The target is a GAF and ANTAR domain-containing protein from Mumia. Its binding site is mostly helical, with a hydrophobic patch beside a cluster of arginines.

Target sequence: MPRRQDPDDWFAELARSLRDQGDETDTLDQALKLAVETIEGCDDAAISLIRRGGRIETINSTGPRAREADHLQYKIGTGPCLDTIHDHETTLVRDLSQEDRWPRWSEQVNRDLGFGSVLCFQLFTTADDYGALNLYADKVDAFDDSDQVVGAAMAAHIAVAVDSSRQIDQLGRSVRTRTVIGQAMGIVMERYDLDATRAFRFLQRVSSITNTRLLAVSEHIVATRQIPQPDNT

The starting design was a 78-residue minibinder: SDIKILISVIFQEIAEIFFSDAGSPEGQEKLKEAMEEYIKLVKEISPELGEKAKEAAEKLLKDGDVKGFIKVFKEVQR

Here is the predicted structure of the unmutated complex.
């Protein structure tokens, strides 16, 4: 069993475990290749581990631009992975040249690396680290809702492969946050006749398509008994 | 709409099974069950889309046509 008290050793042990499970069927490389092949707008992709203190270590990438875009967050001190840890399952930047949430990071990624849009998925969280799958596109607005679902499925597969030892903290959340999400899940479970797993995925999909924090989606459902709609509603 | 969100939940489930467990008998059974549910929901949008979804599901199971299956899902979500 890997030791739980040494995050640097934990990462090294995980990387060895993935390599031992199959060089010719490397899940992470296969997932990244599939993402670029099936998501027509996706030009480059990376899987990164974000450590305590904001250090970003790219585990796999399809090219150097995605790796550099991920690392720029650390160099600049802000960005979607650093600023949305535990807040979002999915983050979409439709136009990096017009992005106000992370203006320094987005300007450099657009200007220096040539990307127009990015779609980011949270893979997993622990007490000290989390993993991200980031899809980059040269074109503005390259990722539609179906690309988010396909990417989410790939992210879920990657998350299981990366955290093969255990699902240490899939939610990574306080008691209050878990309670509110559980309440929203109960409403969705009853309304749509879903089990708990599908209800949670329903909330994740709503969070993704509305580009809204999972907690905020859950609070809205609990307060209004209505599913939030995308902005154009 | 709510139906499109439900379809995407089942589609994500199908994709996850396909990537991780499609080669096992248990994975094949889970995949078949999820496919039937997916097709049923797509038929609620339109019978025409339901037939396309069924054809795409059959090709995915028979030939591993992941791209074709995703293409039909994109059409359903429009």
């Amino acid at each position: 069993m890997p030791r739980r008290q040494d995050p640097d050793d934990w990462f090294a042990e995980l990387a060895r475990s993935l390599r031992d499970q199959g060089d010719e069927t490397d899940t992470l490389d296969q997932a990244l290749k599939l993402a670029v092949e099936t998501i027509e707008g996706c030009d480059d992709a990376a899987i990164s581990l974000i450590r305590r203190g904001g250090r970003i270590e790219t585990i796999n990438s399809t090219g150097p631009r995605a790796r550099e875009a991920d690392h720029l967050q650390y160099k600049i001190g802000t960005g979607p992975c650093l600023d949305t840890i535990h807040d979002h399952e999915t983050t979409l930047v439709r136009d990096l040249s017009q992005e106000d949430r992370w203006p320094r990071w987005s300007e450099q990624v657009n200007r220096d690396l040539g990307f127009g849009s990015v779609l980011c998925f949270q893979l997993f969280t622990t007490a000290d680290d989390y993993g991200a799958l980031n899809l980059y596109a040269d074109k503005v607005d390259a990722f539609d809702d179906s690309d988010q679902v396909v990417g989410a499925a790939m992210a879920a597969h990657i998350a299981v492969a990366v955290d093969s030892s255990r699902q240490i903290d899939q939610l990574g959340r306080s008691v209050r946050t878990r309670t509110v999400i559980g309440q929203a899940m109960g409403i969705v479970m009853e309304r749509y006749d879903l089990d708990a797993t599908r209800a949670f995925r329903f909330l994740q999909r709503v969070s993704s398509i509305t580009n809204t924090r999972l907690l905020a989606v859950s609070e809205h459902i609990v307060a209004t008994r209505q599913i939030p709609q995308p902005d154009n509603t | 709409s709510d139906i499109k969100i439900l379809i995407s939940v089942i589609f994500q489930e199908i994709a996850e099974i396909f990537f991780s467990d499609a080669g096992s008998p248990e994975g094949q059974e889970k995949l078949k069950e999820a496919m039937e549910e997916y097709i049923k929901l797509v038929k609620e949008i339109s019978p025409e889309l339901g037939e396309k979804a069924k054809e795409a599901a059959e090709k995915l199971l028979k030939d591993g046509d992941v791209k074709g299956f995703i293409k039909v899902f994109k059409e359903v979500q429009r």

All structures and binding effects here, however plausible, were computed rather than measured.

## Mutant 1: E13D+K67V+Q77M

Binder E13 formed a salt bridge with target R198, K67 touched target E37, and Q77 had no steady partner. With E13D+K67V+Q77M, the predicted outcome for binding was a large improvement, making this the running best. D13 paired with both R198 and R201, V67 added target T38, and M77 reached target S146. Better charge pairing and wider packing may both have contributed.

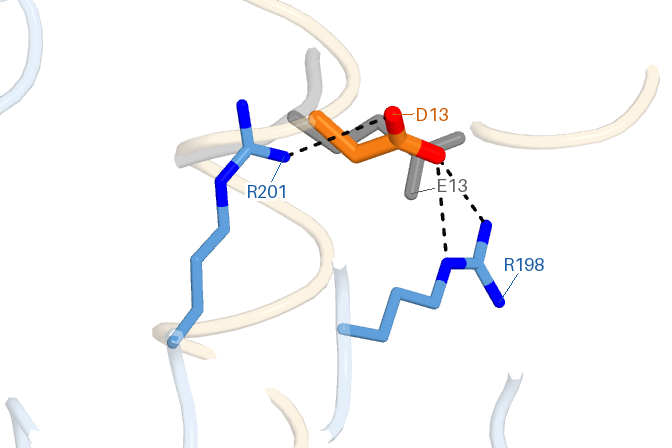
E13D beside target R198 and R201, with the old side chain gray, the new one orange and target residues blue. The close-ups each come from a single predicted structure, whose polar contacts are dashed; some don't hold up in repeat predictions, and the text doesn't count them.

## Mutant 2: E16H+S20H

Binder E16 paired with target R201, while S20 made no lasting contact. The predicted affinity of E16H+S20H came out ahead of the running best, and both swaps were kept. H16 only grazed the target, but H20 hydrogen-bonded to target H157 and rested against V160, making it the likelier contributor.

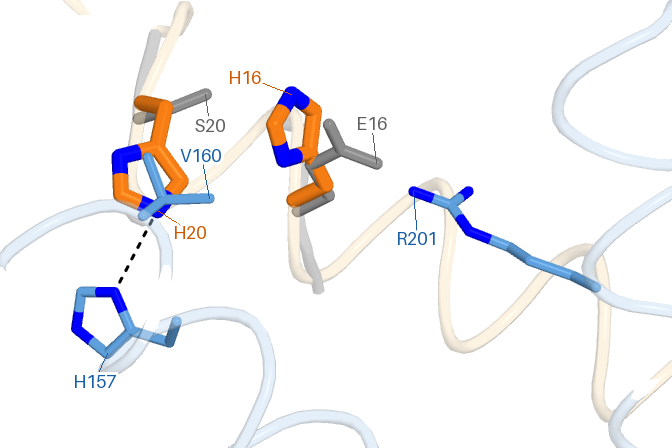
E16H+S20H near target H157, V160 and R201.

## Mutant 3: F11Y+D13L

Binder F11 lay against target V149 and V150, and D13 bridged the arginines. Carrying F11Y+D13L, the binder was predicted to attach far less firmly, and the swaps were dropped. No reliable bound structure emerged. Leucine cannot form salt bridges, and tyrosine's hydroxyl may have suited the valines poorly.

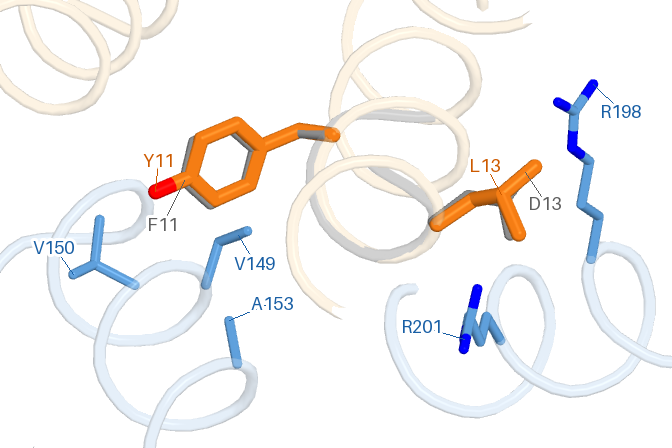
F11Y+D13L laid onto the earlier pose, near target V149, V150, R198 and R201.

## Mutant 4: H20Q+I70N

Binder H20 engaged target H157 and V160, while I70 covered target T38 and V150. Modeling suggested that H20Q+I70N lost much affinity, so the running best stood. The binder's placement became uncertain, perhaps because small, polar asparagine could not replace isoleucine's packing, or glutamine the histidine ring.

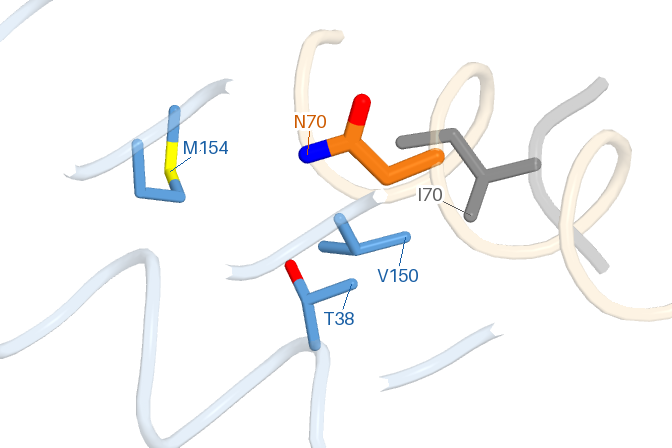
I70N near target T38, V150 and M154.

## Mutant 5: D13E+H16Q+H20S

Binder D13 held target R198 and R201, H16 skimmed V160 and R201, and H20 bonded to H157. With D13E+H16Q+H20S, binding was expected to decrease, and the mutant was set aside. Q16 hydrogen-bonded to R201, but E13 kept only R198 and S20 lost H157. The new bond apparently did not repay those losses.

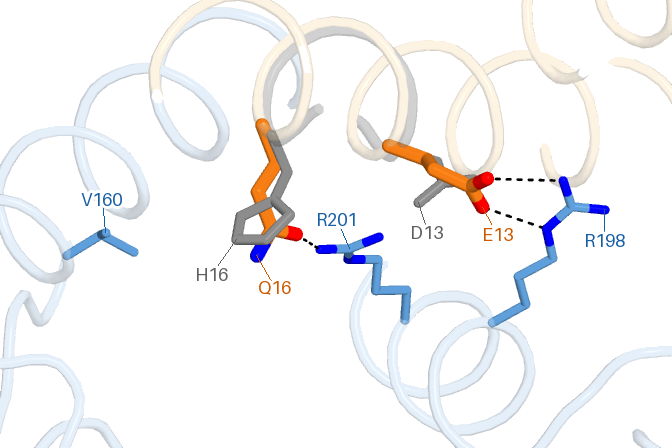
D13E+H16Q near target V160, R198 and R201.

## Mutant 6: H20F+K74H

H20F+K74H replaced the binder's histidine facing target H157 and its lysine, which paired with target D147 and lay along T38, S146 and V150. The predicted outcome was a steep decline, and neither swap was kept. Contacts could not be assigned, but phenylalanine lacks hydrogen-bonding groups, and short, mostly neutral histidine probably served D147 poorly.

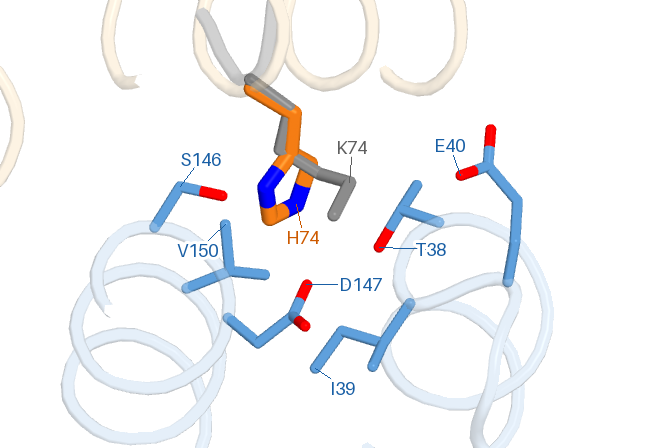
K74H laid onto the earlier pose, near target T38, S146, D147 and V150.

## Mutant 7: V67A+I70T

In binder helix 4, V67 touched target E37 and T38, and I70 touched T38 and V150. The computed affinity of V67A+I70T came out far behind the running best, which stayed. The model found no dependable arrangement, possibly because both swaps removed nonpolar bulk from the same helical face.

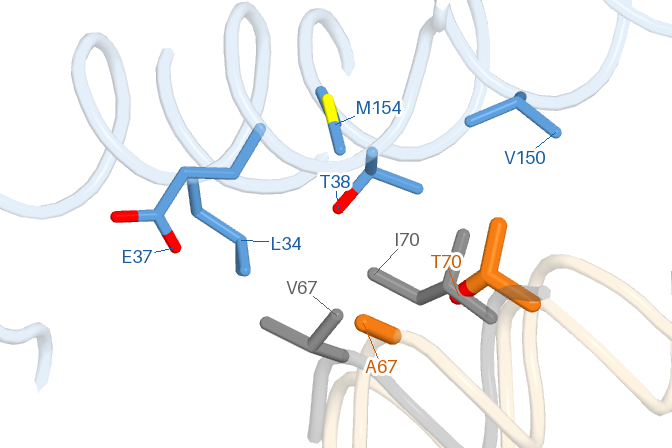
V67A+I70T near target L34, E37, T38 and V150.

## Mutant 8: Q12L+A15I

In binder helix 1, Q12 met target V149, and A15 just brushed A153. Carrying Q12L+A15I, the binder was predicted to attach more firmly, and it became the running best. L12 spread across target V149, A152 and A153, while I15 settled against A153. Binder F19 traded target M154 for Q30. The target's small alanines probably left room that larger hydrophobic groups could fill.

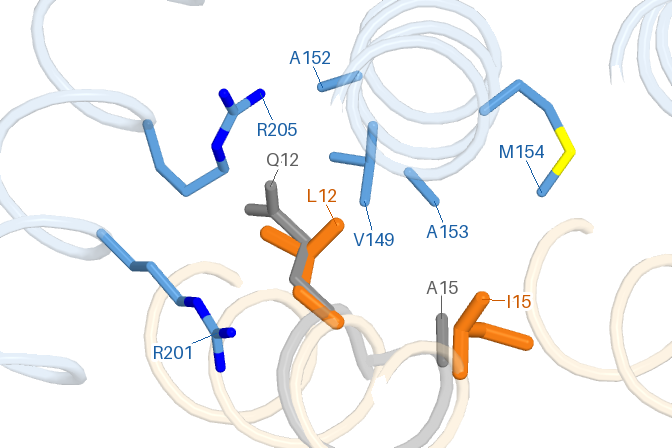
Q12L+A15I near target V149, A152 and A153.

## Mutant 9: L12A+F19E+F73N

Binder L12 covered that alanine patch, F19 met target Q30, L34 and H157, and F73 met target S146, V149 and V150. Modeling suggested a large loss of affinity upon L12A+F19E+F73N, which was discarded. No trustworthy complex resulted. Stripping hydrophobic surface from both helices was the likely cause, though no swap could be singled out.

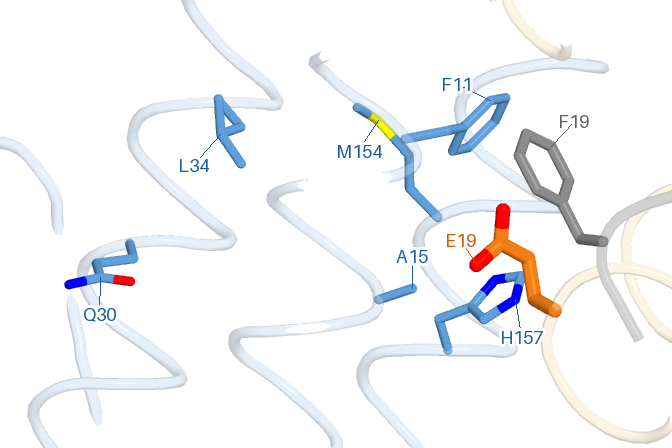
F19E near target Q30, L34, M154 and H157.

## Mutant 10: E37Y+K74Y

The binder's own E37 paired with target R198, while K74 paired with target D147 and hydrogen-bonded to the backbone of T38. With E37Y+K74Y, binding was expected to decrease sharply, and the running best held. Y37 made only glancing contacts, and Y74 hydrogen-bonded to D147. Binder F73 and M77 both lost target S146. Neutral rings seemed poor substitutes for salt bridges.

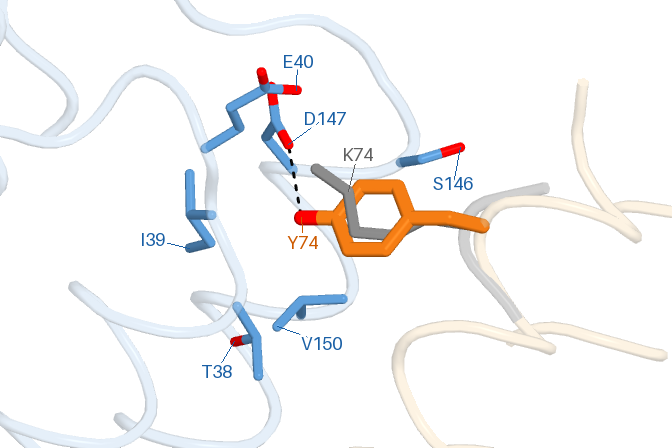
K74Y near target T38, S146, D147 and V150.

## Mutant 11: A34Q+V67S

Binder A34 lightly touched target R198, and V67 leaned on target E37. The predicted outcome of A34Q+V67S was a large decline, so it was rejected. Its bound geometry was unresolved. Serine may have weakened the packing, or glutamine may have crowded R198.

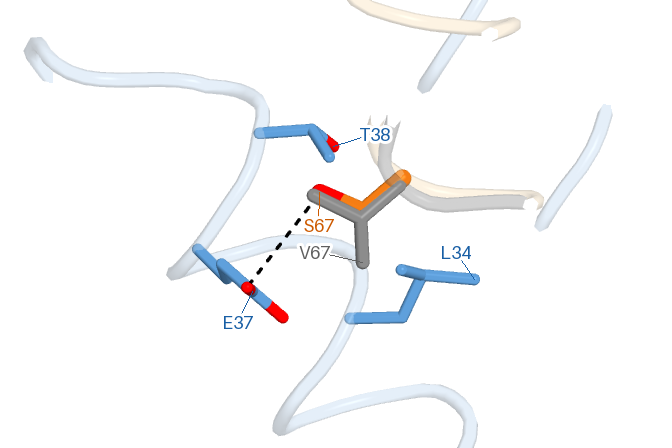
V67S near target L34, E37 and T38.

## Mutant 12: I5N+I10S+V67A

Binder I5 touched target F202 and I209, I10 touched R198, and V67 touched target E37. The predicted affinity of I5N+I10S+V67A came out behind, leaving the running best unchanged. N5 and S10 had no steady contacts, A67 made only faint ones, and binder D2 lost target Y192. Lost packing probably outweighed a new salt bridge from binder K71 to target E37. This milder decline hinted that V67A alone did not explain mutant 7.

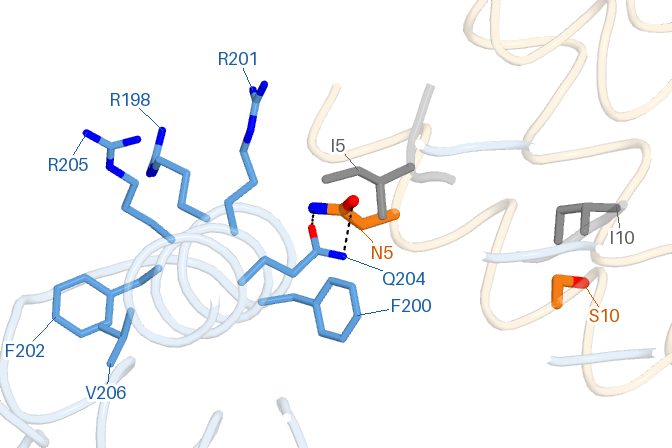
I5N+I10S near target R198, F202 and V206.

## Mutant 13: F19I+F73L

Binder F19 sat against target Q30, L34 and H157, and F73 against S146, V149 and V150. Carrying F19I+F73L, the binder was predicted to attach far less firmly, so both phenylalanines stayed. The mutant could not be placed reliably. Since both replacements were hydrophobic, ring size or shape probably mattered at one position or both.

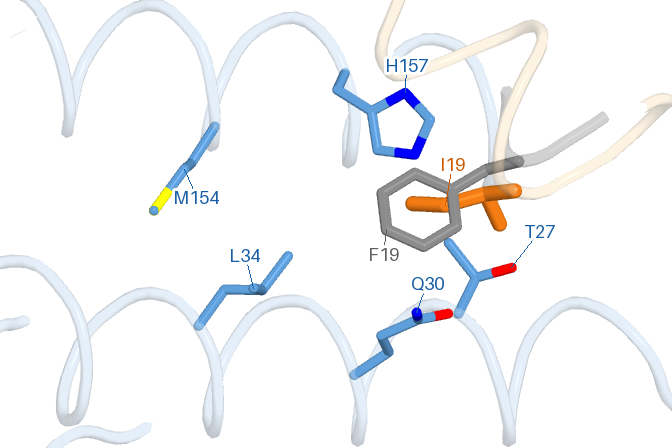
F19I near target Q30, L34, M154 and H157.

## Mutant 14: I5N+F19T+K74N

Binder I5 contacted target F202 and I209, F19 lay by L34, and K74 paired with D147. Modeling suggested that I5N+F19T+K74N lost much affinity, and it was dropped. With no credible structure to inspect, the combined loss of hydrophobic packing and a charge pair remained only a likely explanation.

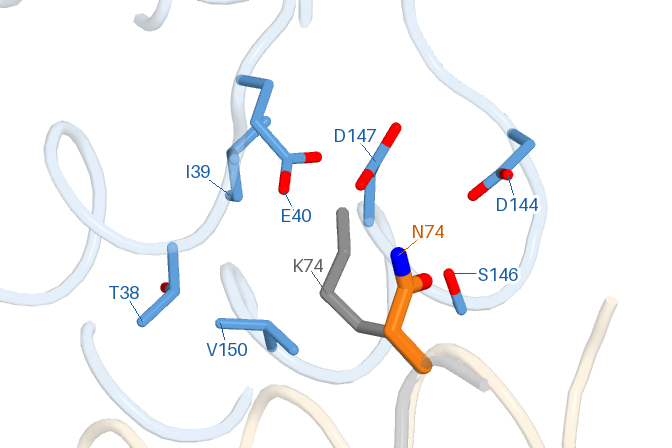
K74N laid onto the earlier pose, near target T38, S146, D147 and V150.

## Mutant 15: S8T+K74R

Binder S8 touched target V149 and R205, while K74 linked D147 and the T38 backbone. With S8T+K74R, binding was expected to fall far below the running best, which was retained. No clear binding mode emerged to explain why such conservative swaps cost so much. Branched threonine or bulkier arginine may have fitted poorly.

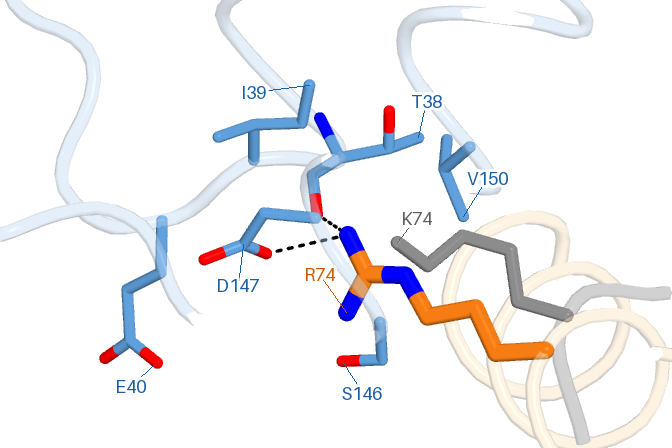
K74R near target T38, S146, D147 and V150.

## Mutant 16: H20E+M35L+V67K

Binder H20 engaged target H157 and V160, M35 had no regular target contact, and V67 met target E37. For H20E+M35L+V67K, the predicted outcome was a large decline, and the swaps were not kept. E20 preserved histidine's contacts, L35 stayed unengaged, and K67 formed a salt bridge with target E37, while binder F73 lost S146. These contacts did not readily explain the drop.

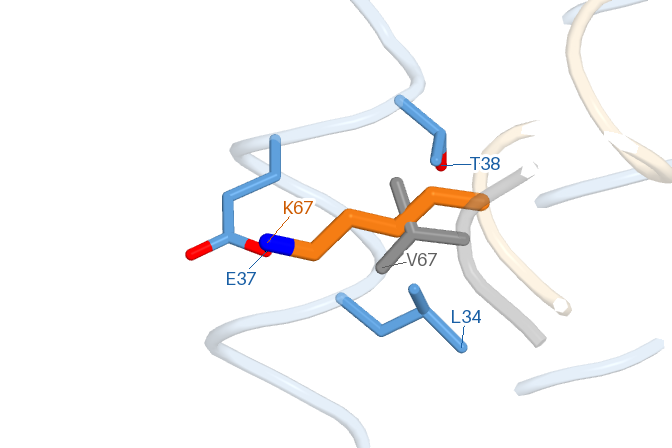
V67K near target L34, E37 and T38.

## What the target wants

The overall best was mutant 8, carrying Q12L+E13D+A15I+E16H+S20H+K67V+Q77M. It was predicted to bind far better than the start, with a confidently modeled interface.

Final sequence: SDIKILISVIFLDIIHIFFHDAGSPEGQEKLKEAMEEYIKLVKEISPELGEKAKEAAEKLLKDGDVVGFIKVFKEVMR

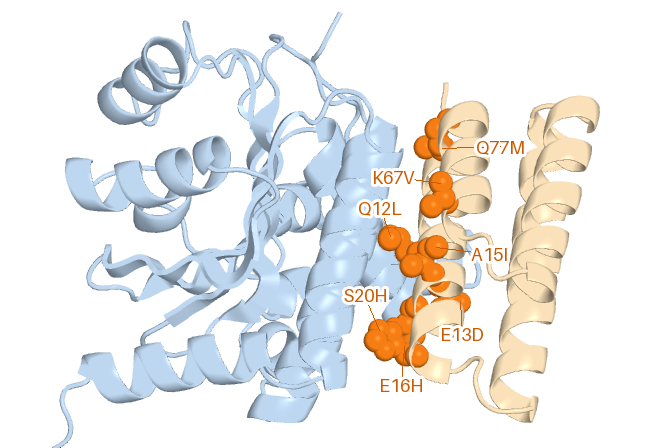
The final complex, with the target pale blue, the binder pale orange and side chains differing from the start as orange spheres.

The predictions favored a broad hydrophobic face on binder helices 1 and 4. I5, L6 and V9 gathered around target F202; F11, L12, I15, I70 and F73 covered the patch from target V149 to A153; F19 met target L34; and V67 met target E37.

Around that face, they favored matched polar partners: binder D13 and E37 at the target's arginines, H20 at target H157, and K74 at target D147 and the T38 backbone.

They disfavored mutants that made the hydrophobic residues smaller or more polar, removed those salt bridges, or replaced H20 or K74, even with arginine at 74. Because swaps always came in groups, each single-position preference remained an inference.